The target is a WGR domain-containing protein from Methylothermaceae.

Target sequence: MDTDAWVKLRWEKESRYYEAHLHQDLWGEWIVTRVWGRRGGRLGRVLHVPCPSRADGMKLLRQIDRTRQRHGYRCVRIDGPYSVNSG

Starting binder: MLTKEEEEMLKEAEKIAKEVGLSPEETEEFKDAMLYAAKVIKDPEERKKKAKNAYNYLKRSKEHGLPINFSKEGLERR

Folding the sequences together gives this model.
């Protein structure tokens, strides 16, 4: 039972947000859950991306982080043990 | 007819649903998923592990306002 290893990132740009959660699904498989939409609105779009391992999930999370930064998003929240580089 | 293992799994599912605060609809979906797990997973230690994983996932999903995915696909892929 190791939810201490689960990670949440949130990025925002003007009226929009993007979130990514590295966590385990109902069956214990590692996934990255991506959520995006407009701030203050209803829950936006959700996509669950299965990952072979936590390490692969963290790799995907870093890729999303780079993509969000490239698109002008600013990271506004990090919950959990996020490793950007040289982890 | 439910097996003993299925009955135990449903009892655990009801306990988890109450602790987490699942809606009635979510509770029925969860019970169906756990019943299926009891049918396809023969190892009692693995079933126990799945129940713990389920609790953690459901609790976190409710805390963060995430939709809960009750798909059996992860079990069927094996």
């Amino acid at each position: 039972m190791d939810t201490d290893a689960w990670v949440k990132l949130r990025w925002e740009k003007e009226s929009r947000y993007y979130e990514a959660h590295l966590h385990q699904d109902l069956w214990g498989e590692w996934i990255v859950t991506r959520v995006w939409g407009r701030r203050g609105g209803r829950l936006g779009r959700v996509l669950h991306v299965p990952c072979p391992s936590r390490a692969d999930g963290m790799k995907l999370l870093r890729q999303i982080d780079r993509t969000r930064q490239r698109h002008g998003y600013r990271c506004v929240r990090i919950d959990g043990p996020y490793s950007v580089n040289s982890g | 007819m439910l097996t003993k293992e299925e009955e135990e799994m449903l009892k655990e599912a009801e306990k988890i649903a109450k602790e987490v605060g699942l809606s009635p609809e979510e509770t029925e979906e969860f019970k169906d998923a756990m019943l299926y797990a009891a049918k396809v997973i023969k190892d009692p230690e693995e079933r126990k592990k799945k129940a713990k994983n389920a609790y953690n996932y459901l609790k976190r999903s409710k805390e963060h306002g995430l939709p809960i995915n009750f798909s059996k696909e992860g079990l069927e892929r094996r």

All structures and effects on binding described here come from computational prediction, not from measurement.

## Candidate 1: position 50

K50->M, in helix 3 of the binder, is predicted to stabilize the complex. Lysine lies against target W27 and hydrogen-bonds to its backbone; methionine keeps only the side-chain contact, and binder A37 also loses touch with W27. An uncharged, flexible chain probably suits the indole ring well enough to offset these losses. This candidate becomes the template, the design on which further substitutions are made.

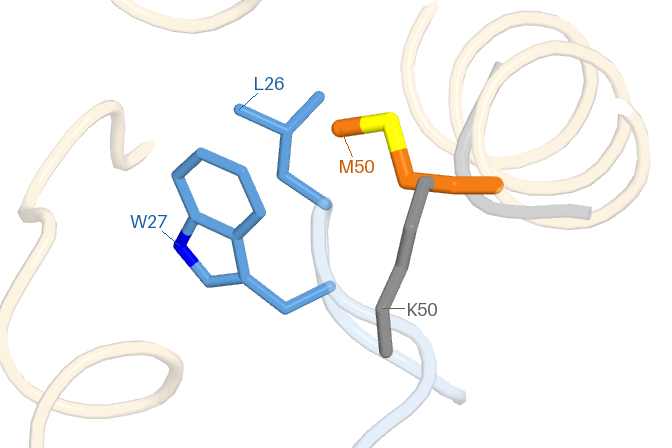
K50->M beside target L26 and W27, with the old side chain in gray, the new one in orange and target residues in blue. These views use one predicted model apiece and draw its polar contacts as dashes; some don't hold up in repeat predictions, and the text doesn't count them.

## Candidate 2: positions 64 and 66

With H64->A and L66->Y, predicted binding is far weaker. Binder H64, in helix 3, rests against target K8 and H21, whereas alanine only grazes K8. In the following loop, tyrosine keeps leucine's contact with H21, reaches K8 and hydrogen-bonds to target E19. Binder N53, however, loses its hydrogen bond to the backbone of target L26. Either substitution could be responsible, and neither is kept.

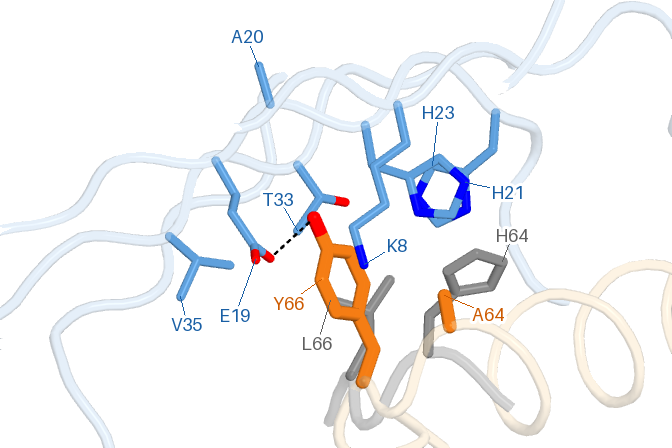
H64->A and L66->Y among target residues including K8, E19 and H21.

## Candidate 3: positions 58 and 74

The pair L58->G and G74->Y underperforms in silico. Glycine gives up the contact of L58 with target L26 and may also loosen helix 3. Tyrosine, in helix 4, leans on target W27 and hydrogen-bonds to D25. Other binder residues move in on L26, but binder S71 loses its backbone hydrogen bond to W27, and binder N69 leaves target H48. The new contacts apparently do not repay the losses, and the template stands.

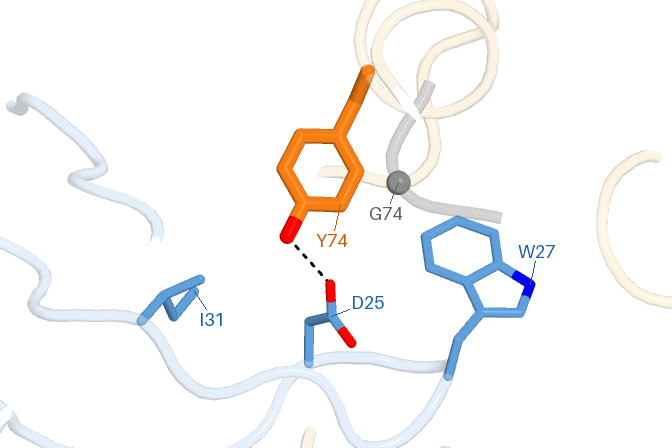
G74->Y near target D25, W27 and I31, with the old binder superimposed on the new pose.

## Candidate 4: positions 61 and 67

S61->Y with P67->N is predicted to destabilize the complex severely. In the template, S61 of helix 3 just brushes target W6, and the loop residue P67 sits against target L43 and V46. The candidate cannot be placed reliably on the target, so its contacts are unknown. Tyrosine may be too bulky, or asparagine may be a poor match for a hydrophobic patch. Both are discarded.

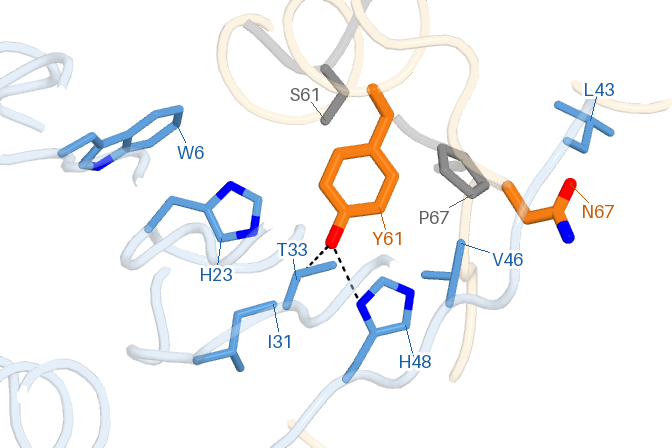
S61->Y and P67->N with target residues including W6, L43 and V46.

## Candidate 5: positions 57 and 74

Predicted binding is weaker with Y57->M and G74->L. From helix 3, binder Y57 spans target H23, D25 and L26; methionine retains D25 and L26 but misses H23. Leucine at 74 only skims target D25, W27 and E29, adding little over glycine. Loss of the broad aromatic ring is a plausible cause, though the pairing leaves this open. The template is unchanged.

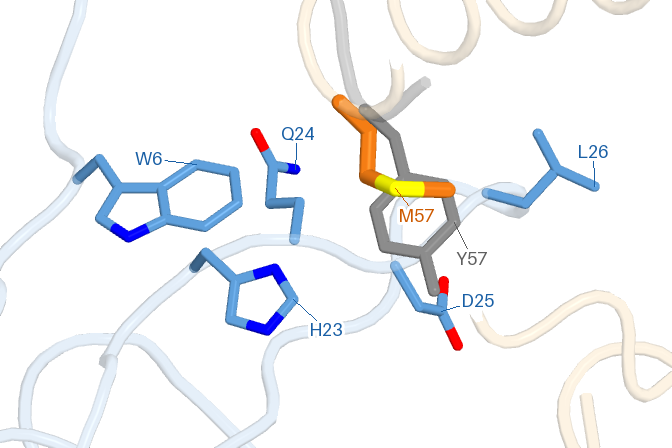
Y57->M with target W6 and the stretch from H23 to L26.

## Candidate 6: positions 56 and 67

Combining N56->H and P67->T is predicted to destabilize the complex. Binder N56, in helix 3, hydrogen-bonds to the backbone of target M1 and touches T3, while histidine manages only a glancing contact with target W6. Threonine at 67 keeps target V46 and gains hydrogen bonds to H48, but loses L43. Exposed hydrogen bonds compete with water, which may limit their value here. Neither substitution is retained.

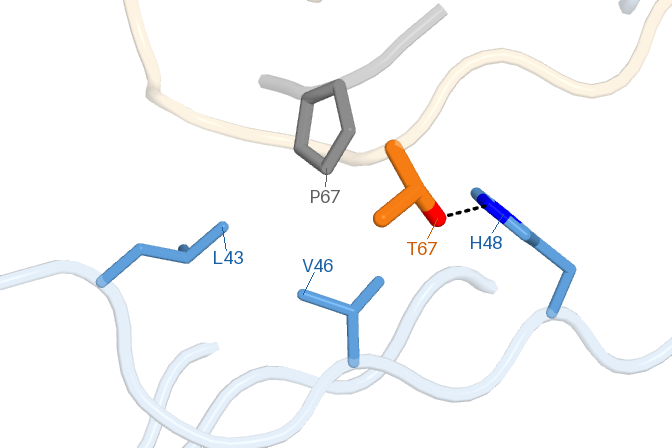
P67->T beside target L43, V46 and H48.

## Candidate 7: positions 53 and 60

N53->M and R60->F, both in helix 3, together underperform by a wide margin in silico. The amide of binder N53 hydrogen-bonds to the backbone of target D25 and L26. Methionine cannot replace those bonds and lies against target Q24 and G28 instead. Phenylalanine at 60 keeps target W6 and trades T3 for H23. Leaving the target backbone without its partner is a likely cost, although N53->M is not tested alone. The candidate is dropped.

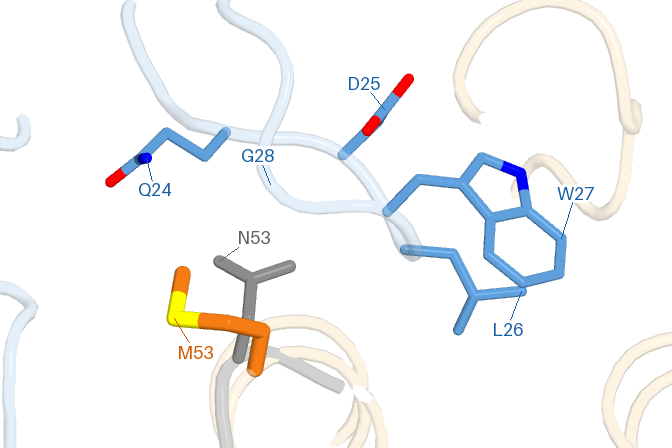
N53->M alongside the target segment from Q24 to G28.

## Candidate 8: positions 50 and 51

M50->W with A51->V outperforms the template in silico. Tryptophan extends the contact from target W27 to L26, and hydrogen-bonds to the L26 backbone. Position 51, also in helix 3, makes no lasting target contact as either alanine or valine. Elsewhere, binder Y36 meets W27, binder Y57 reaches target W6, and binder R60 forms a salt bridge with target D4, although binder F30 leaves L26. Fuller coverage of the target's hydrophobic loop may explain the gain, but an indirect effect of valine is also possible. Both enter the template.

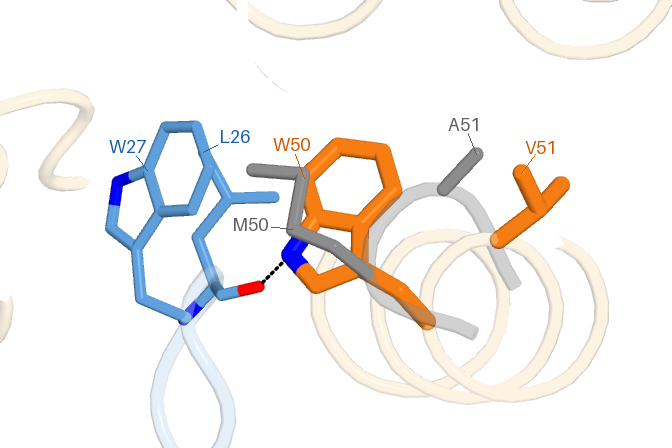
M50->W and A51->V near target L26 and W27.

## Candidate 9: position 54

A54->Y alone makes predicted binding much weaker. Binder A54, in helix 3, touches target L26 only lightly, and with tyrosine no dependable binding arrangement emerges. A light contact need not mean spare room: alanine probably leaves just the space that L26 needs. Alanine stays.

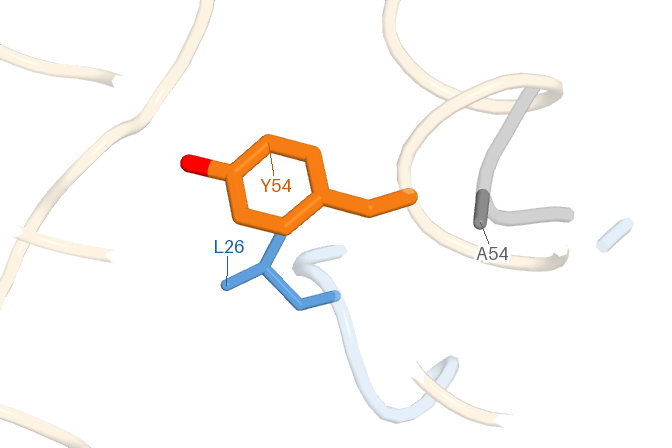
A54->Y next to target L26.

## Candidate 10: positions 69 and 77

The substitutions N69->T and R77->Q are predicted to destabilize the complex greatly. In the binder loop, threonine exchanges a faint contact with target L26 for a hydrogen bond to H48. Neither arginine nor glutamine at 77, in helix 4, engages the target consistently, so the local contacts do not explain the outcome. Losses elsewhere suggest a shifted fit: binder A33 leaves target W27, binder Y57 leaves H23, and the salt bridge to D4 breaks. The template is kept.

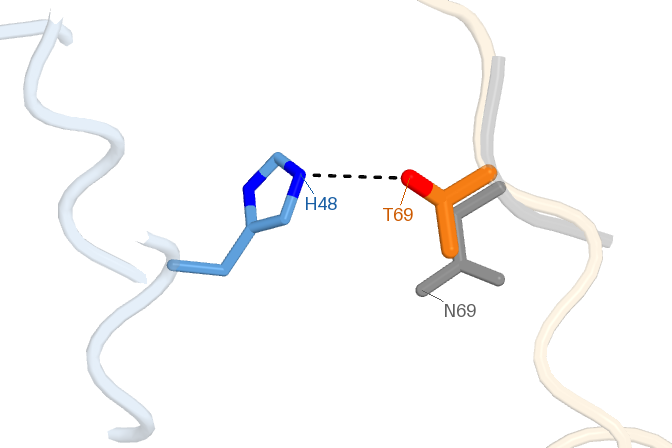
N69->T beside target H48.

## Candidate 11: positions 54 and 56

A54->R together with N56->Q falls far below the template in silico. Both original residues make only light contacts, A54 with target L26 and N56 with target D4 and W6, yet the candidate's position on the target becomes uncertain. Arginine, like tyrosine before it, probably overfills the space beside L26, though glutamine may contribute. Neither is carried forward.

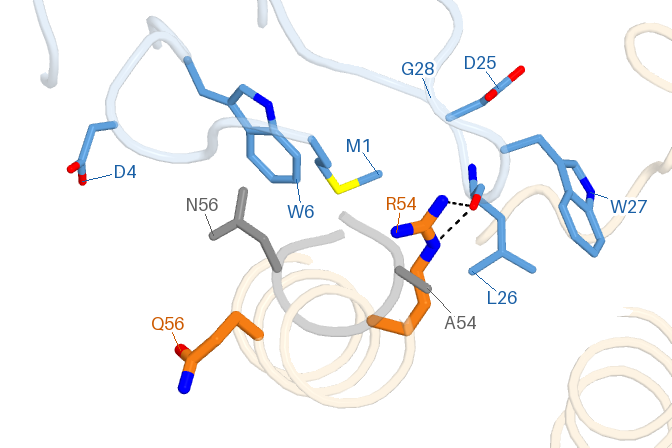
A54->R and N56->Q with target residues including D4, W6 and L26.

## Candidate 12: positions 36 and 57

For Y36->F with Y57->L, predicted binding is far weaker. Phenylalanine in helix 2 preserves the contact with target W27. Leucine at 57 keeps target W6, D25 and L26 but, like methionine, does not reach H23. Binder N53 also loses its hydrogen bonds to the backbone of D25 and L26, suggesting that Y57 may help seat helix 3. Both tyrosines remain in the template.

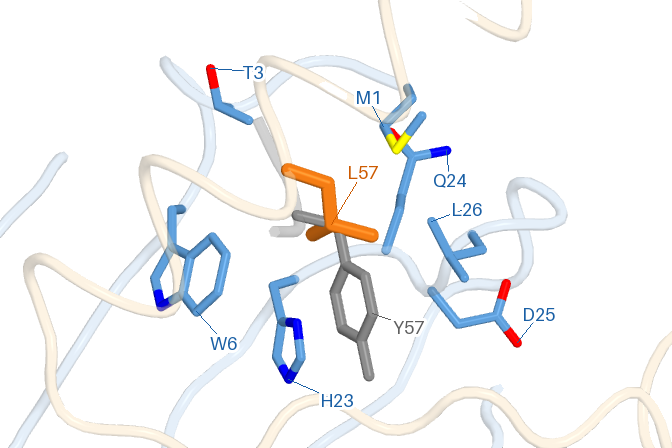
Y57->L among target residues including W6, H23, D25 and L26.

## Candidate 13: positions 50 and 60

W50->M and R60->M together are predicted to stabilize the complex. Methionine at 50 keeps target W27 but gives up tryptophan's contact and hydrogen bond with L26. Methionine at 60 loses the salt bridge to target D4 and nestles against T3 and W6. Meanwhile, binder F30 returns to L26, and binder N53 gains a hydrogen bond to the backbone of target M1. A closer fit to the target's N-terminus may be the benefit, though the two effects cannot be separated. This becomes the template, still carrying V51.

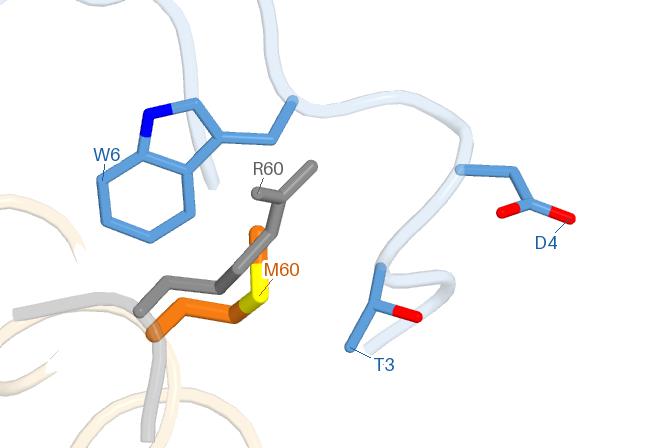
R60->M with target T3, D4 and W6.

## Candidate 14: positions 60 and 75

M60->W with L75->F leaves predicted binding essentially unchanged. Tryptophan keeps target W6, trades T3 for V7 and K8, and hydrogen-bonds to H21. Phenylalanine in helix 4 meets target W27 as leucine does. Against the gains, binder N53 loses its bond to target M1, binder Y57 leaves W6, and binder L58 leaves L26. The larger rings seem to redistribute contacts without net benefit, so the template stays.

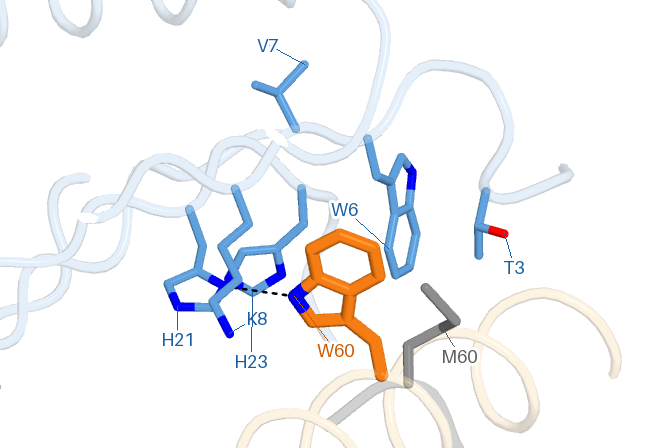
M60->W among target residues including T3, W6, K8 and H21.

## Candidate 15: position 33

The single substitution A33->L underperforms badly in silico. Alanine in helix 2 touches target W27, and leucine reaches L26 as well. However, binder L58 loses L26 and binder Y57 loses target W6. The extra bulk probably wedges the target loop away from helix 3, disrupting the fit for the sake of a local gain. A33 is retained.

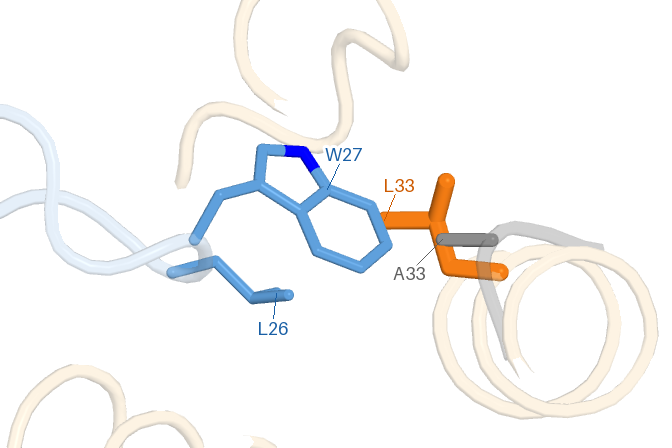
A33->L against target L26 and W27.

## Candidate 16: positions 57 and 66

Y57->F with L66->A is predicted to destabilize the complex strongly. Phenylalanine keeps target W6, D25 and L26 and adds M1, but loses H23, as every replacement tried for Y57 does. An aromatic ring alone thus seems insufficient to hold that contact. Alanine at 66 keeps target H21 but loses W6, while binder A54 and L58 both disengage from L26. Either substitution could drive the decline, and neither is adopted.

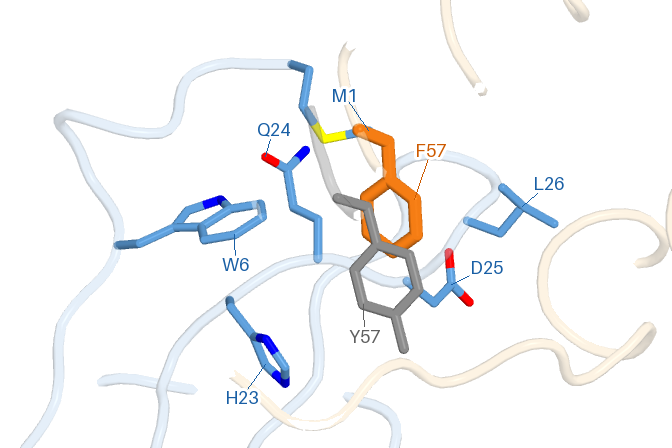
Y57->F with target residues including M1, W6, H23 and L26.

## The final design

The best design overall is candidate 13, which differs from the start by K50->M, A51->V and R60->M. Its predicted binding is far stronger than the starting binder's, and its interface is modelled with confidence.

Final binder: MLTKEEEEMLKEAEKIAKEVGLSPEETEEFKDAMLYAAKVIKDPEERKKMVKNAYNYLKMSKEHGLPINFSKEGLERR

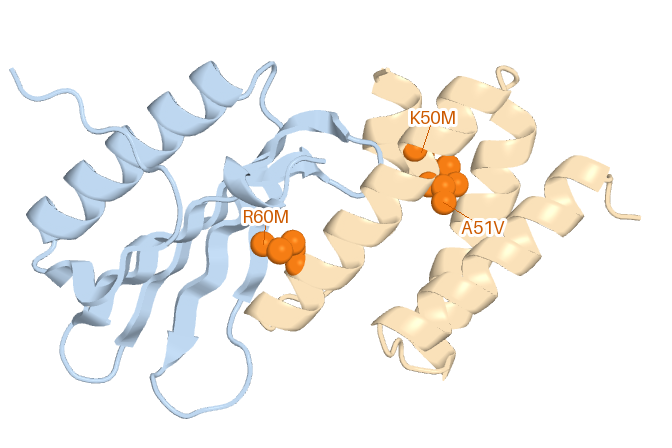
The final complex, with the target in pale blue, the binder in pale orange and side chains that differ from the start as orange spheres.

## What the target wants

The predictions favor a close hydrophobic cradle around the target loop residues L26 and W27. Binder F30, A54, Y57 and L58 surround L26, while A33, M34, M50 and L75 surround W27. Position 50 does better with methionine than with lysine and also accommodates tryptophan. Positions 33 and 54 need to stay small, since a single enlargement at either sharply weakens predicted binding.

The favored polar contacts are mainly to the target's backbone, from binder N53 to D25, L26 and M1, from N56 to M1, and from S71 to W27. Further along the binder, Y57 links target W6 and H23 to the loop, M60 covers T3 and W6, H64 and L66 cover W6 and H21, and P67 meets L43 and V46. The predictions support keeping asparagine at 53, tyrosine at 57 and proline at 67, with an uncharged, hydrophobic residue at 60, although this evidence comes from paired substitutions.

They argue against crowding the target loop, stripping side chains from its cradle, or giving up established contacts for a new peripheral hydrogen bond. The salt bridge to target D4 appears dispensable.